# Minibinder variants against a bacterial 5-formyltetrahydrofolate cyclo-ligase

Target, bacterial 5-formyltetrahydrofolate cyclo-ligase: MCSKKEECRKNCLARRARLSPFQRKKKSEEICQKILNLPYWQRAKRVMLYVTYRNEVDTILLIQEALKTGKILILPKVEKKEIVPYRINSFPEDVAPGYKSILEPIAYRSQPWTGDMDIIIIPGCAFDFQGNRLGYGLGCYDRFLKKINPSVLKIGLTYEVCLVSCLPVEAYDETVDIIVTEKQVIKIKKHLS

Starting minibinder: MSKLERLFDAETRMTARDVMEEAKKQYGENATAAQAIKLVFRYFKDGAERERYSRALLVLFSE

Folding the sequences together gives this model.
């Protein structure tokens, strides 16, 4: 029998799959506009984004805005089952299909990023109102988030239909600081300590 | 079977109906196909997608 996590993952992915391409484009634009209006985003100089896979919230508008406004843009590449951050200077020129056909930085056109970052934008199958995140089951983001500076602002993007009241959690799961949906921006107050 | 069903797959039909409903929200219940097609061009940048959804909208508004 699948765990409570696996059942929740299946349910949220099914809800997400029912959104039409237009609904995803419209909701993703609304989410991106909310991000662009955050003072945290406006002040950030170094941002890590994900490149959209399948039905995820589309980050193309954030990628384009970051490059247009001169931010340092960092994208993930999966190497040896771990996320390795790379700085890129141009999109889509500096990316190519990699792990699971997800667009990743081209190693010889980009450089590994070893510096700090201000913001990381994080994907997931589901989020809850406590900042818990349910990923796709590989743990790559959970391990990566443990390694980065705790002061990095962690922002989860999800469609409202994948925001749930309570996710099953492990003591070792990393939480996000802000969740943004097409309907709302949720700041997680317990991370203030 | 409707003309929309004969000419377009389920995903294209679903998208066209959602665009039509959004056009009605933005422009009123008497929204035109042209106004709906503007939404297609705003949200989709791929030429093949623009053509396909626009053609579906023209059929949808004629029904």
């Amino acid at each position: 029998m699948c765990s409570k996590k696996e059942e929740c993952r299946k349910n949220c992915l099914a809800r997400r799959a029912r959104l039409s391409p237009f609904q995803r484009k419209k909701k993703s634009e609304e989410i991106c506009q909310k991000i662009l209006n955050l003072p945290y985003w406006q002040r950030a100089k170094r941002v890590m984004l994900y490149v959209t896979y399948r039905n995820e919230v589309d980050t193309i508008l954030l990628i384009q805005e970051a490059l247009k406004t001169g931010k340092i843009l960092i994208l993930p590449k999966v190497e040896k089952k771990e996320i390795v951050p790379y700085r890129i200077n141009s999109f889509p020129e500096d990316v190519a299909p990699g792990y699971k056909s997800i667009l990743e930085p081209i190693a010889y056109r980009s450089q590994p990023w070893t510096g700090d970052m201000d913001i990381i934008i994080i994907p997931g199958c589901a989020f809850d109102f406590q900042g818990n995140r349910l990923g796709y089951g590989l743990g790559c983001y959970d391990r990566f988030l443990k390694k980065i500076n705790p002061s990095v602002l962690k922002i989860g993007l999800t469609y409202e239909v994948c925001l749930v009241s309570c996710l099953p959690v492990e003591a070792y799961d990393e939480t996000v600081d802000i969740i943004v949906t097409e309907k709302q921006v949720i700041k997680i107050k317990k991370h203030l300590s | 079977m409707s003309k929309l069903e004969r000419l377009f797959d389920a995903e294209t039909r679903m998208t066209a109906r959602d665009v039509m409903e959004e056009a009605k929200k933005q422009y009123g219940e008497n929204a035109t196909a042209a106004q709906a097609i503007k939404l297609v061009f705003r949200y989709f940048k791929d030429g093949a997608e623009r053509e396909r959804y626009s053609r579906a909208l023209l059929v949808l508004f004629s029904e």

All structures here were modeled, so every effect on binding is a prediction and not a measurement.

## Helix 2, helix 3 and the loop at binder position 44

The predicted consequence of V19F/F44V was a large loss of binding relative to the starting design, the initial baseline. Binder V19, in helix 2, had packed on target F22, and the binder's loop residue F44 had covered target P21, F22 and K25. The variant could not be placed reliably, perhaps because it added bulk at 19 while removing an aromatic ring at 44.

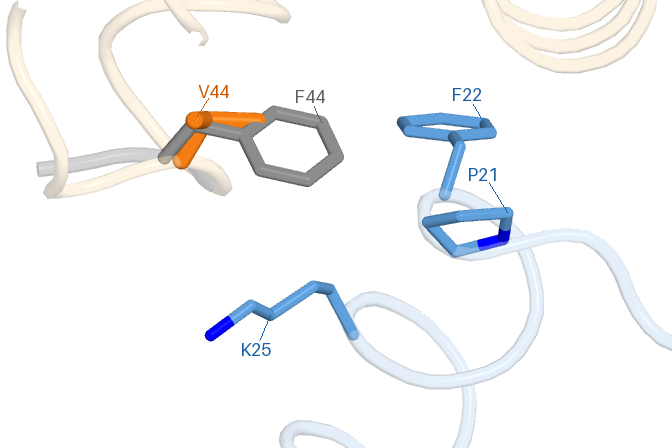
F44V overlaid on the baseline pose near target P21, F22 and K25, with the old side chain gray, the new one orange and target residues blue. Here and below, any dashes link polar atoms that lie close in one sampled model; only those that persist from model to model count as bonds in the text.

By the model's reckoning, E11D/F44V was a far weaker binder than the baseline, with no dependable binding geometry. Binder E11, in helix 2, had rested against target P21, and aspartate is one methylene shorter. The recurrence of F44V suggested that valine was too small for the loop site, though it was not tested alone.

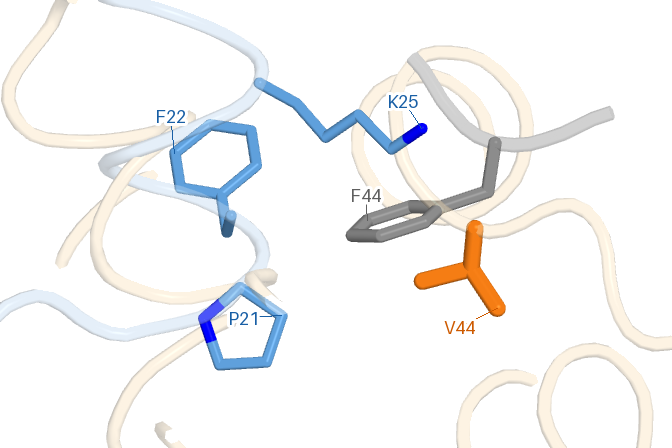
F44V superimposed on the baseline pose beside target P21, F22 and K25.

Predicted binding deteriorated sharply after D18E/Y43K. Binder D18, in helix 2, had hydrogen-bonded to target S20 and packed on Q23. Binder Y43, in helix 3, had lain across target F22, K25, K26 and E29, hydrogen-bonding to the last. The variant's placement was uncertain, but lysine would trade a broad ring for a positive charge near the target's lysines.

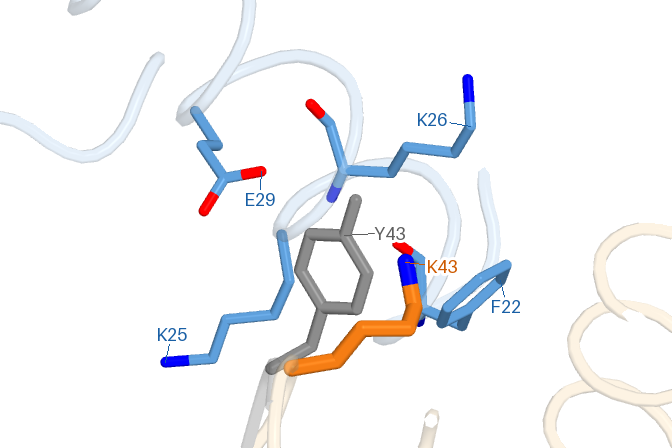
Y43K laid onto the baseline pose, with target F22, K25, K26 and E29.

According to the structural model, E22F/R42Q/F44M greatly decreased binding and left the docking unresolved. Binder E22, in helix 2, had packed on target F22 and K26 and formed a salt bridge with K26. Binder R42, in helix 3, had paired with target E29. Neutral replacements could keep neither bridge, and the loop lost its ring as well.

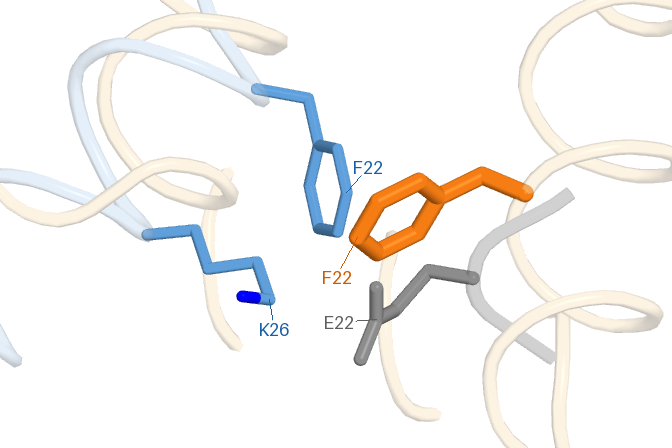
Binder E22F overlaid on the baseline pose near target F22 and K26.

As for M14I/Y43W/F44A, the binder was expected to bind much worse, and no credible complex emerged. Binder M14, in helix 2, had touched target S20. Alanine would remove most of the loop's cover over target P21, F22 and K25, while tryptophan, although aromatic, might not fit the space that tyrosine had occupied.

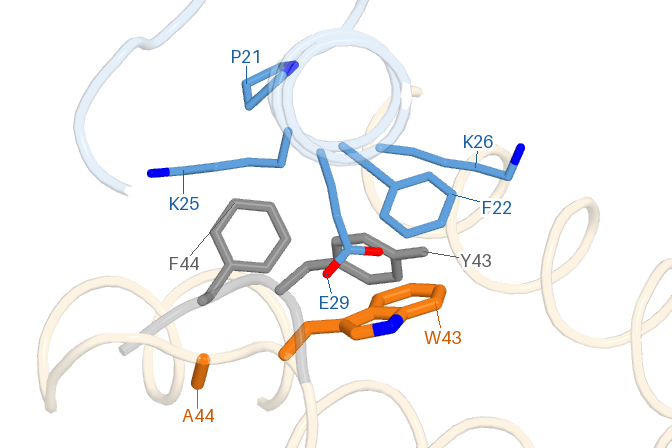
Y43W and F44A on the baseline pose, with target P21, F22, K25, K26 and E29.

Y43L/Y53R strongly destabilized the predicted complex, leaving no trustworthy arrangement. Binder Y53, in helix 4, had only grazed target P21, so the loss of Y43 seemed the likelier cause. Leucine is hydrophobic but lacks tyrosine's flat face and reach. An effect of arginine on the binder's own fold could not be excluded.

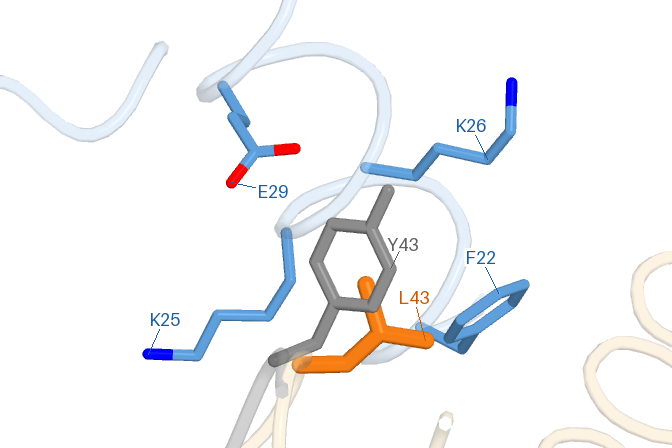
Y43L superimposed on the baseline pose beside target F22, K25, K26 and E29.

For R42E/Y43M, the computed consequence was a large loss of binding, without a well-defined pose. Both original binder residues had engaged target E29. Glutamate would turn the salt bridge into a meeting of like charges, and methionine would supply neither tyrosine's ring nor its hydroxyl.

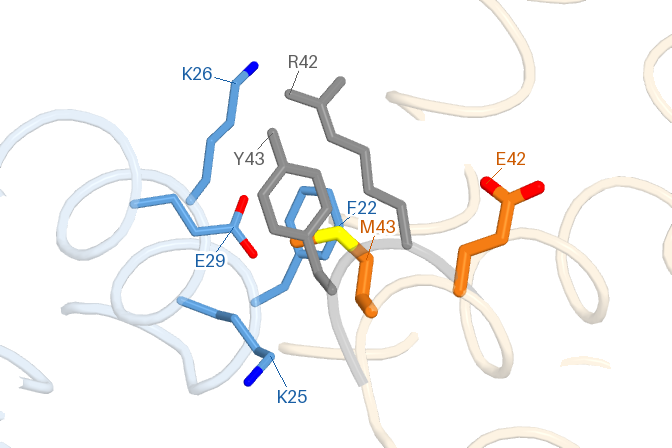
Y43M and R42E with target F22, K25, K26 and E29.

The model judged E11V/E22T/F44V a far weaker binder than the baseline and could not dock it with confidence. Threonine could not preserve the binder's salt bridge to target K26, and valines changed the packing on target P21 from both helix 2 and the loop. The starting design remained the baseline.

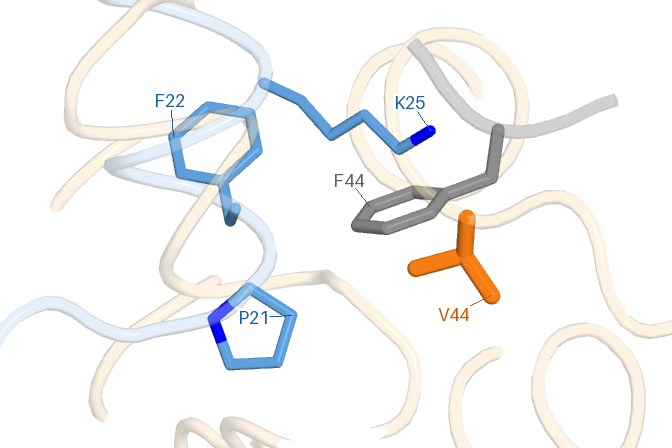
F44V laid onto the baseline pose near target P21, F22 and K25.

## Around target F22 and E29

Predicted binding improved after V19A/K45S. Binder A19 still packed on target F22, and binder D18 and L39 now reached that ring too, although the hydrogen bond from binder Y43 to target E29 disappeared. The smaller alanine may have let the ring settle deeper between helices 2 and 3. Binder loop position 45 made no lasting target contact before or after, but an indirect contribution was possible. Both substitutions entered the baseline.

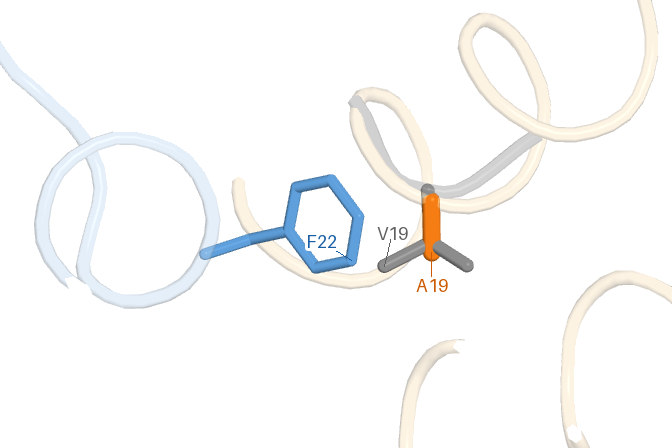
V19A beside target F22.

In the structural model, L39Y/R42F greatly decreased binding relative to this new baseline. Binder Y39, in helix 3, still packed on target F22, but F42 made no persistent target contact, and the salt bridge to E29 was gone. Binder K25 also came near the like-charged target K26. The missing bridge was a plausible cause, as was a tyrosine hydroxyl in a nonpolar site.

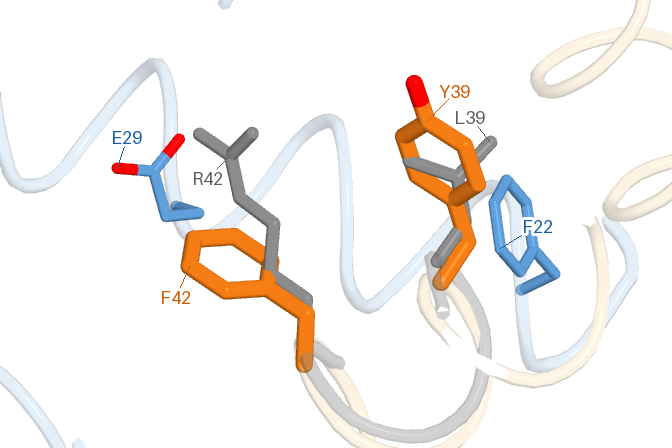
L39Y and R42F with target F22 and E29.

With L39N/R42E, the binder ended up with much worse predicted binding and no reliable placement. Asparagine put a polar amide where leucine had packed on target F22, and glutamate would again be expected to repel target E29.

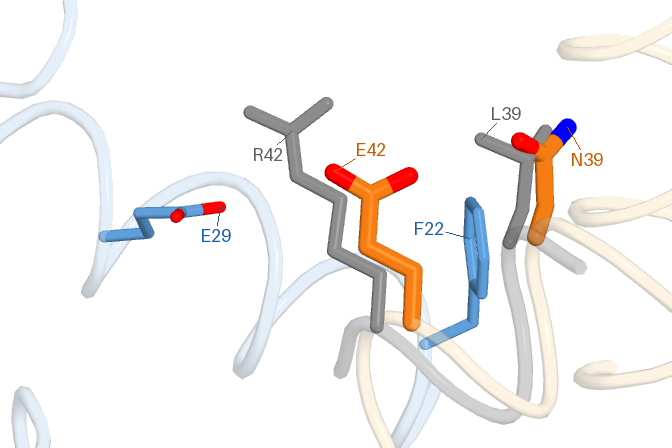
L39N and R42E near target F22 and E29.

The modeled outcome of R42H/F44Y was a severely destabilized complex of uncertain geometry. Histidine, shorter than arginine and mostly neutral, was probably a poor partner for target E29. Tyrosine kept the loop's ring but added a hydroxyl near target P21, F22 and K25, and its separate effect was unknown.

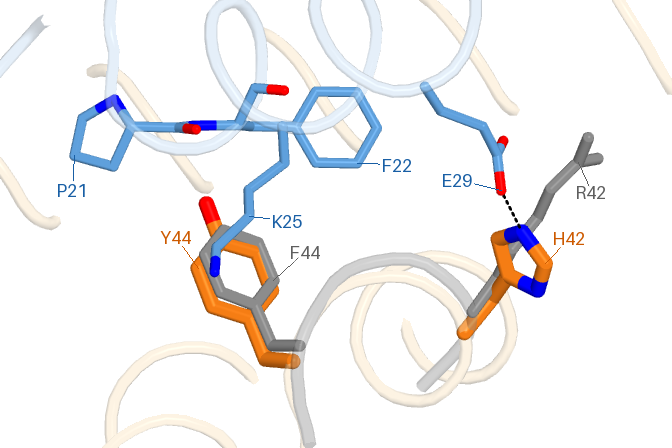
F44Y and R42H with target P21, F22, K25 and E29.

## Helix 2 and the surface around target S20 to Q23

D18E/F44M brought a large predicted loss of binding, and the model found no convincing pose. Binder D18 had hydrogen-bonded to target S20 while packing on F22 and Q23, an arrangement that a longer acid might not keep. Flexible methionine may also have covered target P21, F22 and K25 less well than phenylalanine.

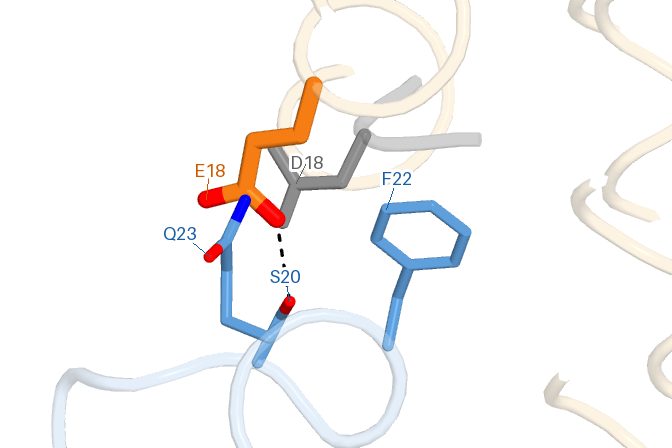
D18E beside target S20, F22 and Q23.

By the model's estimate, M14Q/T15V/M20R was a stronger binder than the baseline. All three substitutions lay in the binder's helix 2. Q14 kept methionine's contact with target S20, and R20, like M20, stayed off the interface. T15 had packed on target F22, whereas V15 packed on both P21 and F22. Exchanging a hydroxyl for a methyl plausibly suited those nonpolar rings, though this change was not isolated. All three were carried forward.

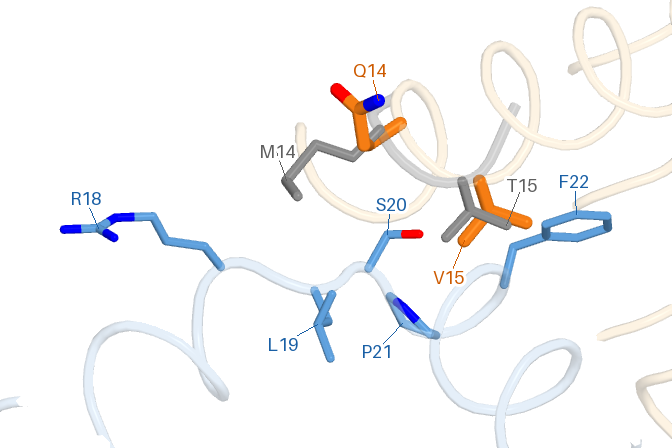
T15V and M14Q with target R18, L19, S20, P21 and F22.

Computed binding fell steeply after D18L/A19L/R42V, with no secure docking. These side chains could maintain neither the hydrogen bond to target S20 nor the salt bridge to target E29. Leucine at binder position 19 may also have crowded target F22, as phenylalanine may have done earlier.

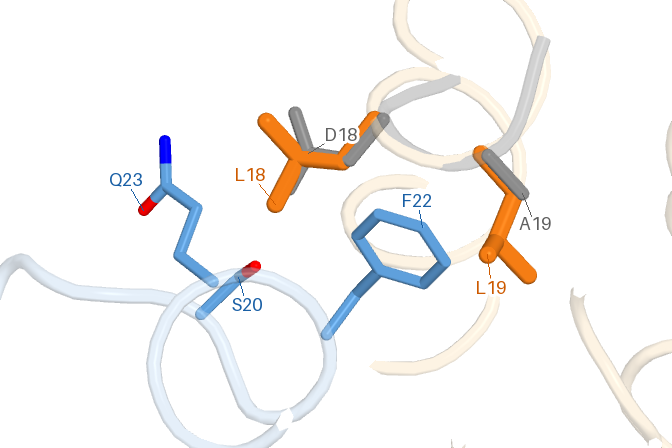
D18L and A19L overlaid on the baseline pose near target S20, F22 and Q23.

## The helices flanking target F22

According to the model, L39F/E51V increased binding. Binder F39 packed on target F22 as leucine had, and position 51, in helix 4, had no sustained target contact in either form, so the contacts alone did not explain the gain. A broader ring without tyrosine's hydroxyl may have fitted F22 better, or valine may have affected the binder's fold. The baseline took both substitutions.

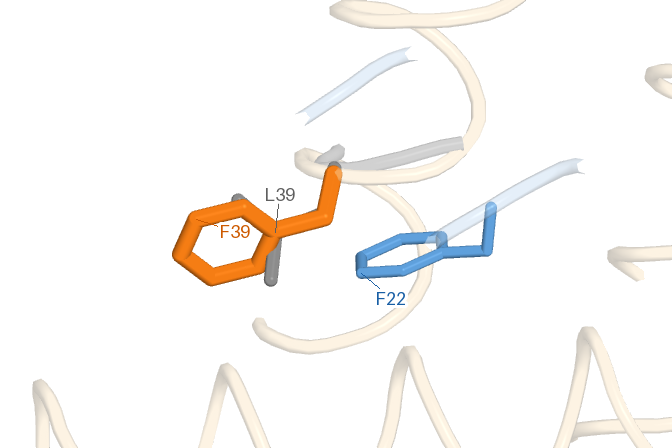
L39F next to target F22.

As for V15E/D18P, the binder was predicted to bind far worse and lacked a reliable orientation. Glutamate introduced a charge where valine had packed on target P21 and F22. Proline removed the side chain that hydrogen-bonded to target S20 and probably distorted helix 2.

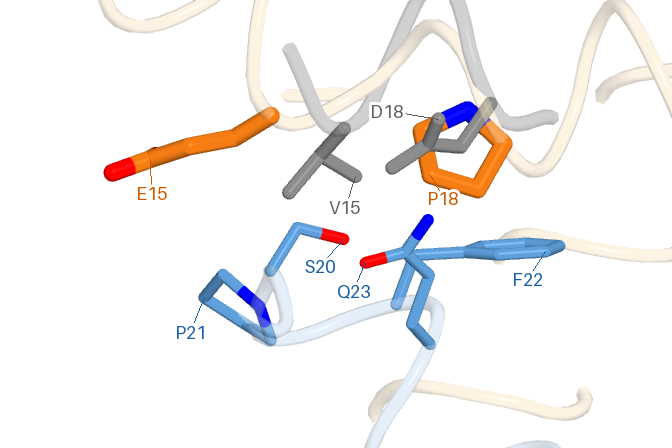
D18P and V15E on the baseline pose, with target S20, P21, F22 and Q23.

V15L/Y43R greatly destabilized the computed complex, and its pose was left in doubt. Leucine may have been too large for valine's place against target P21 and F22. Arginine, like lysine before it, replaced the binder's Y43 ring with a positive charge near target K25 and K26.

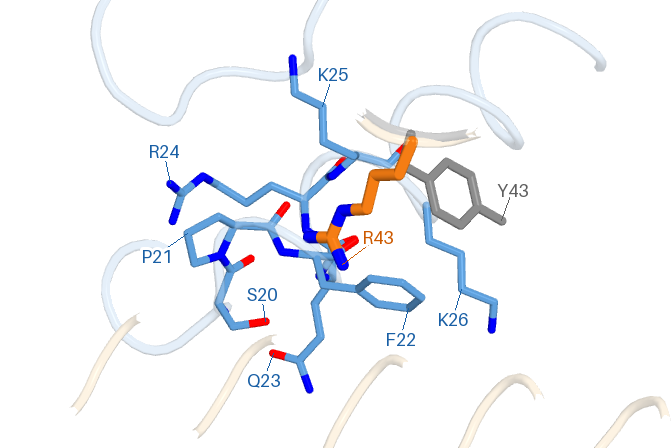
Y43R laid onto the baseline pose beside target S20 through K26.

## What the target wants from a binder

The best design carried M14Q/T15V/V19A/M20R/L39F/K45S/E51V. It was predicted to bind far better than the starting design, with a confidently modeled interface.

Final sequence: MSKLERLFDAETRQVARDAREEAKKQYGENATAAQAIKFVFRYFSDGAERVRYSRALLVLFSE

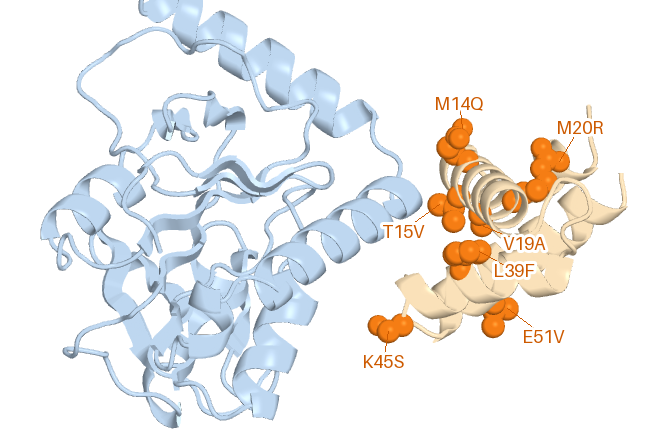
The final complex, with the target pale blue, the binder pale orange and side chains that differ from the start as orange spheres.

The predictions favored a close nonpolar fit around target F22 and P21. On the binder, this meant valine at 15, a small alanine at 19 and aromatic rings at F39, Y43 and F44, with E11 resting on target P21. Y43 seemed to matter chiefly for packing, since predicted binding improved even when its hydrogen bond was lost.

Around that core, the predictions favored a short acid at binder D18 for target S20, an acid at binder E22 for target K26, and a long basic side chain at binder R42 for target E29. Binder K25 remained near target K26, a like-charge pairing whose removal was never tested.

The predictions disfavored bulk at binder position 19, larger or charged residues at 15, polar groups at 39, loss of either salt bridge, and every variant that replaced D18, Y43 or F44. Because substitutions always came in combination, these preferences were inferences from recurring patterns and not isolated effects.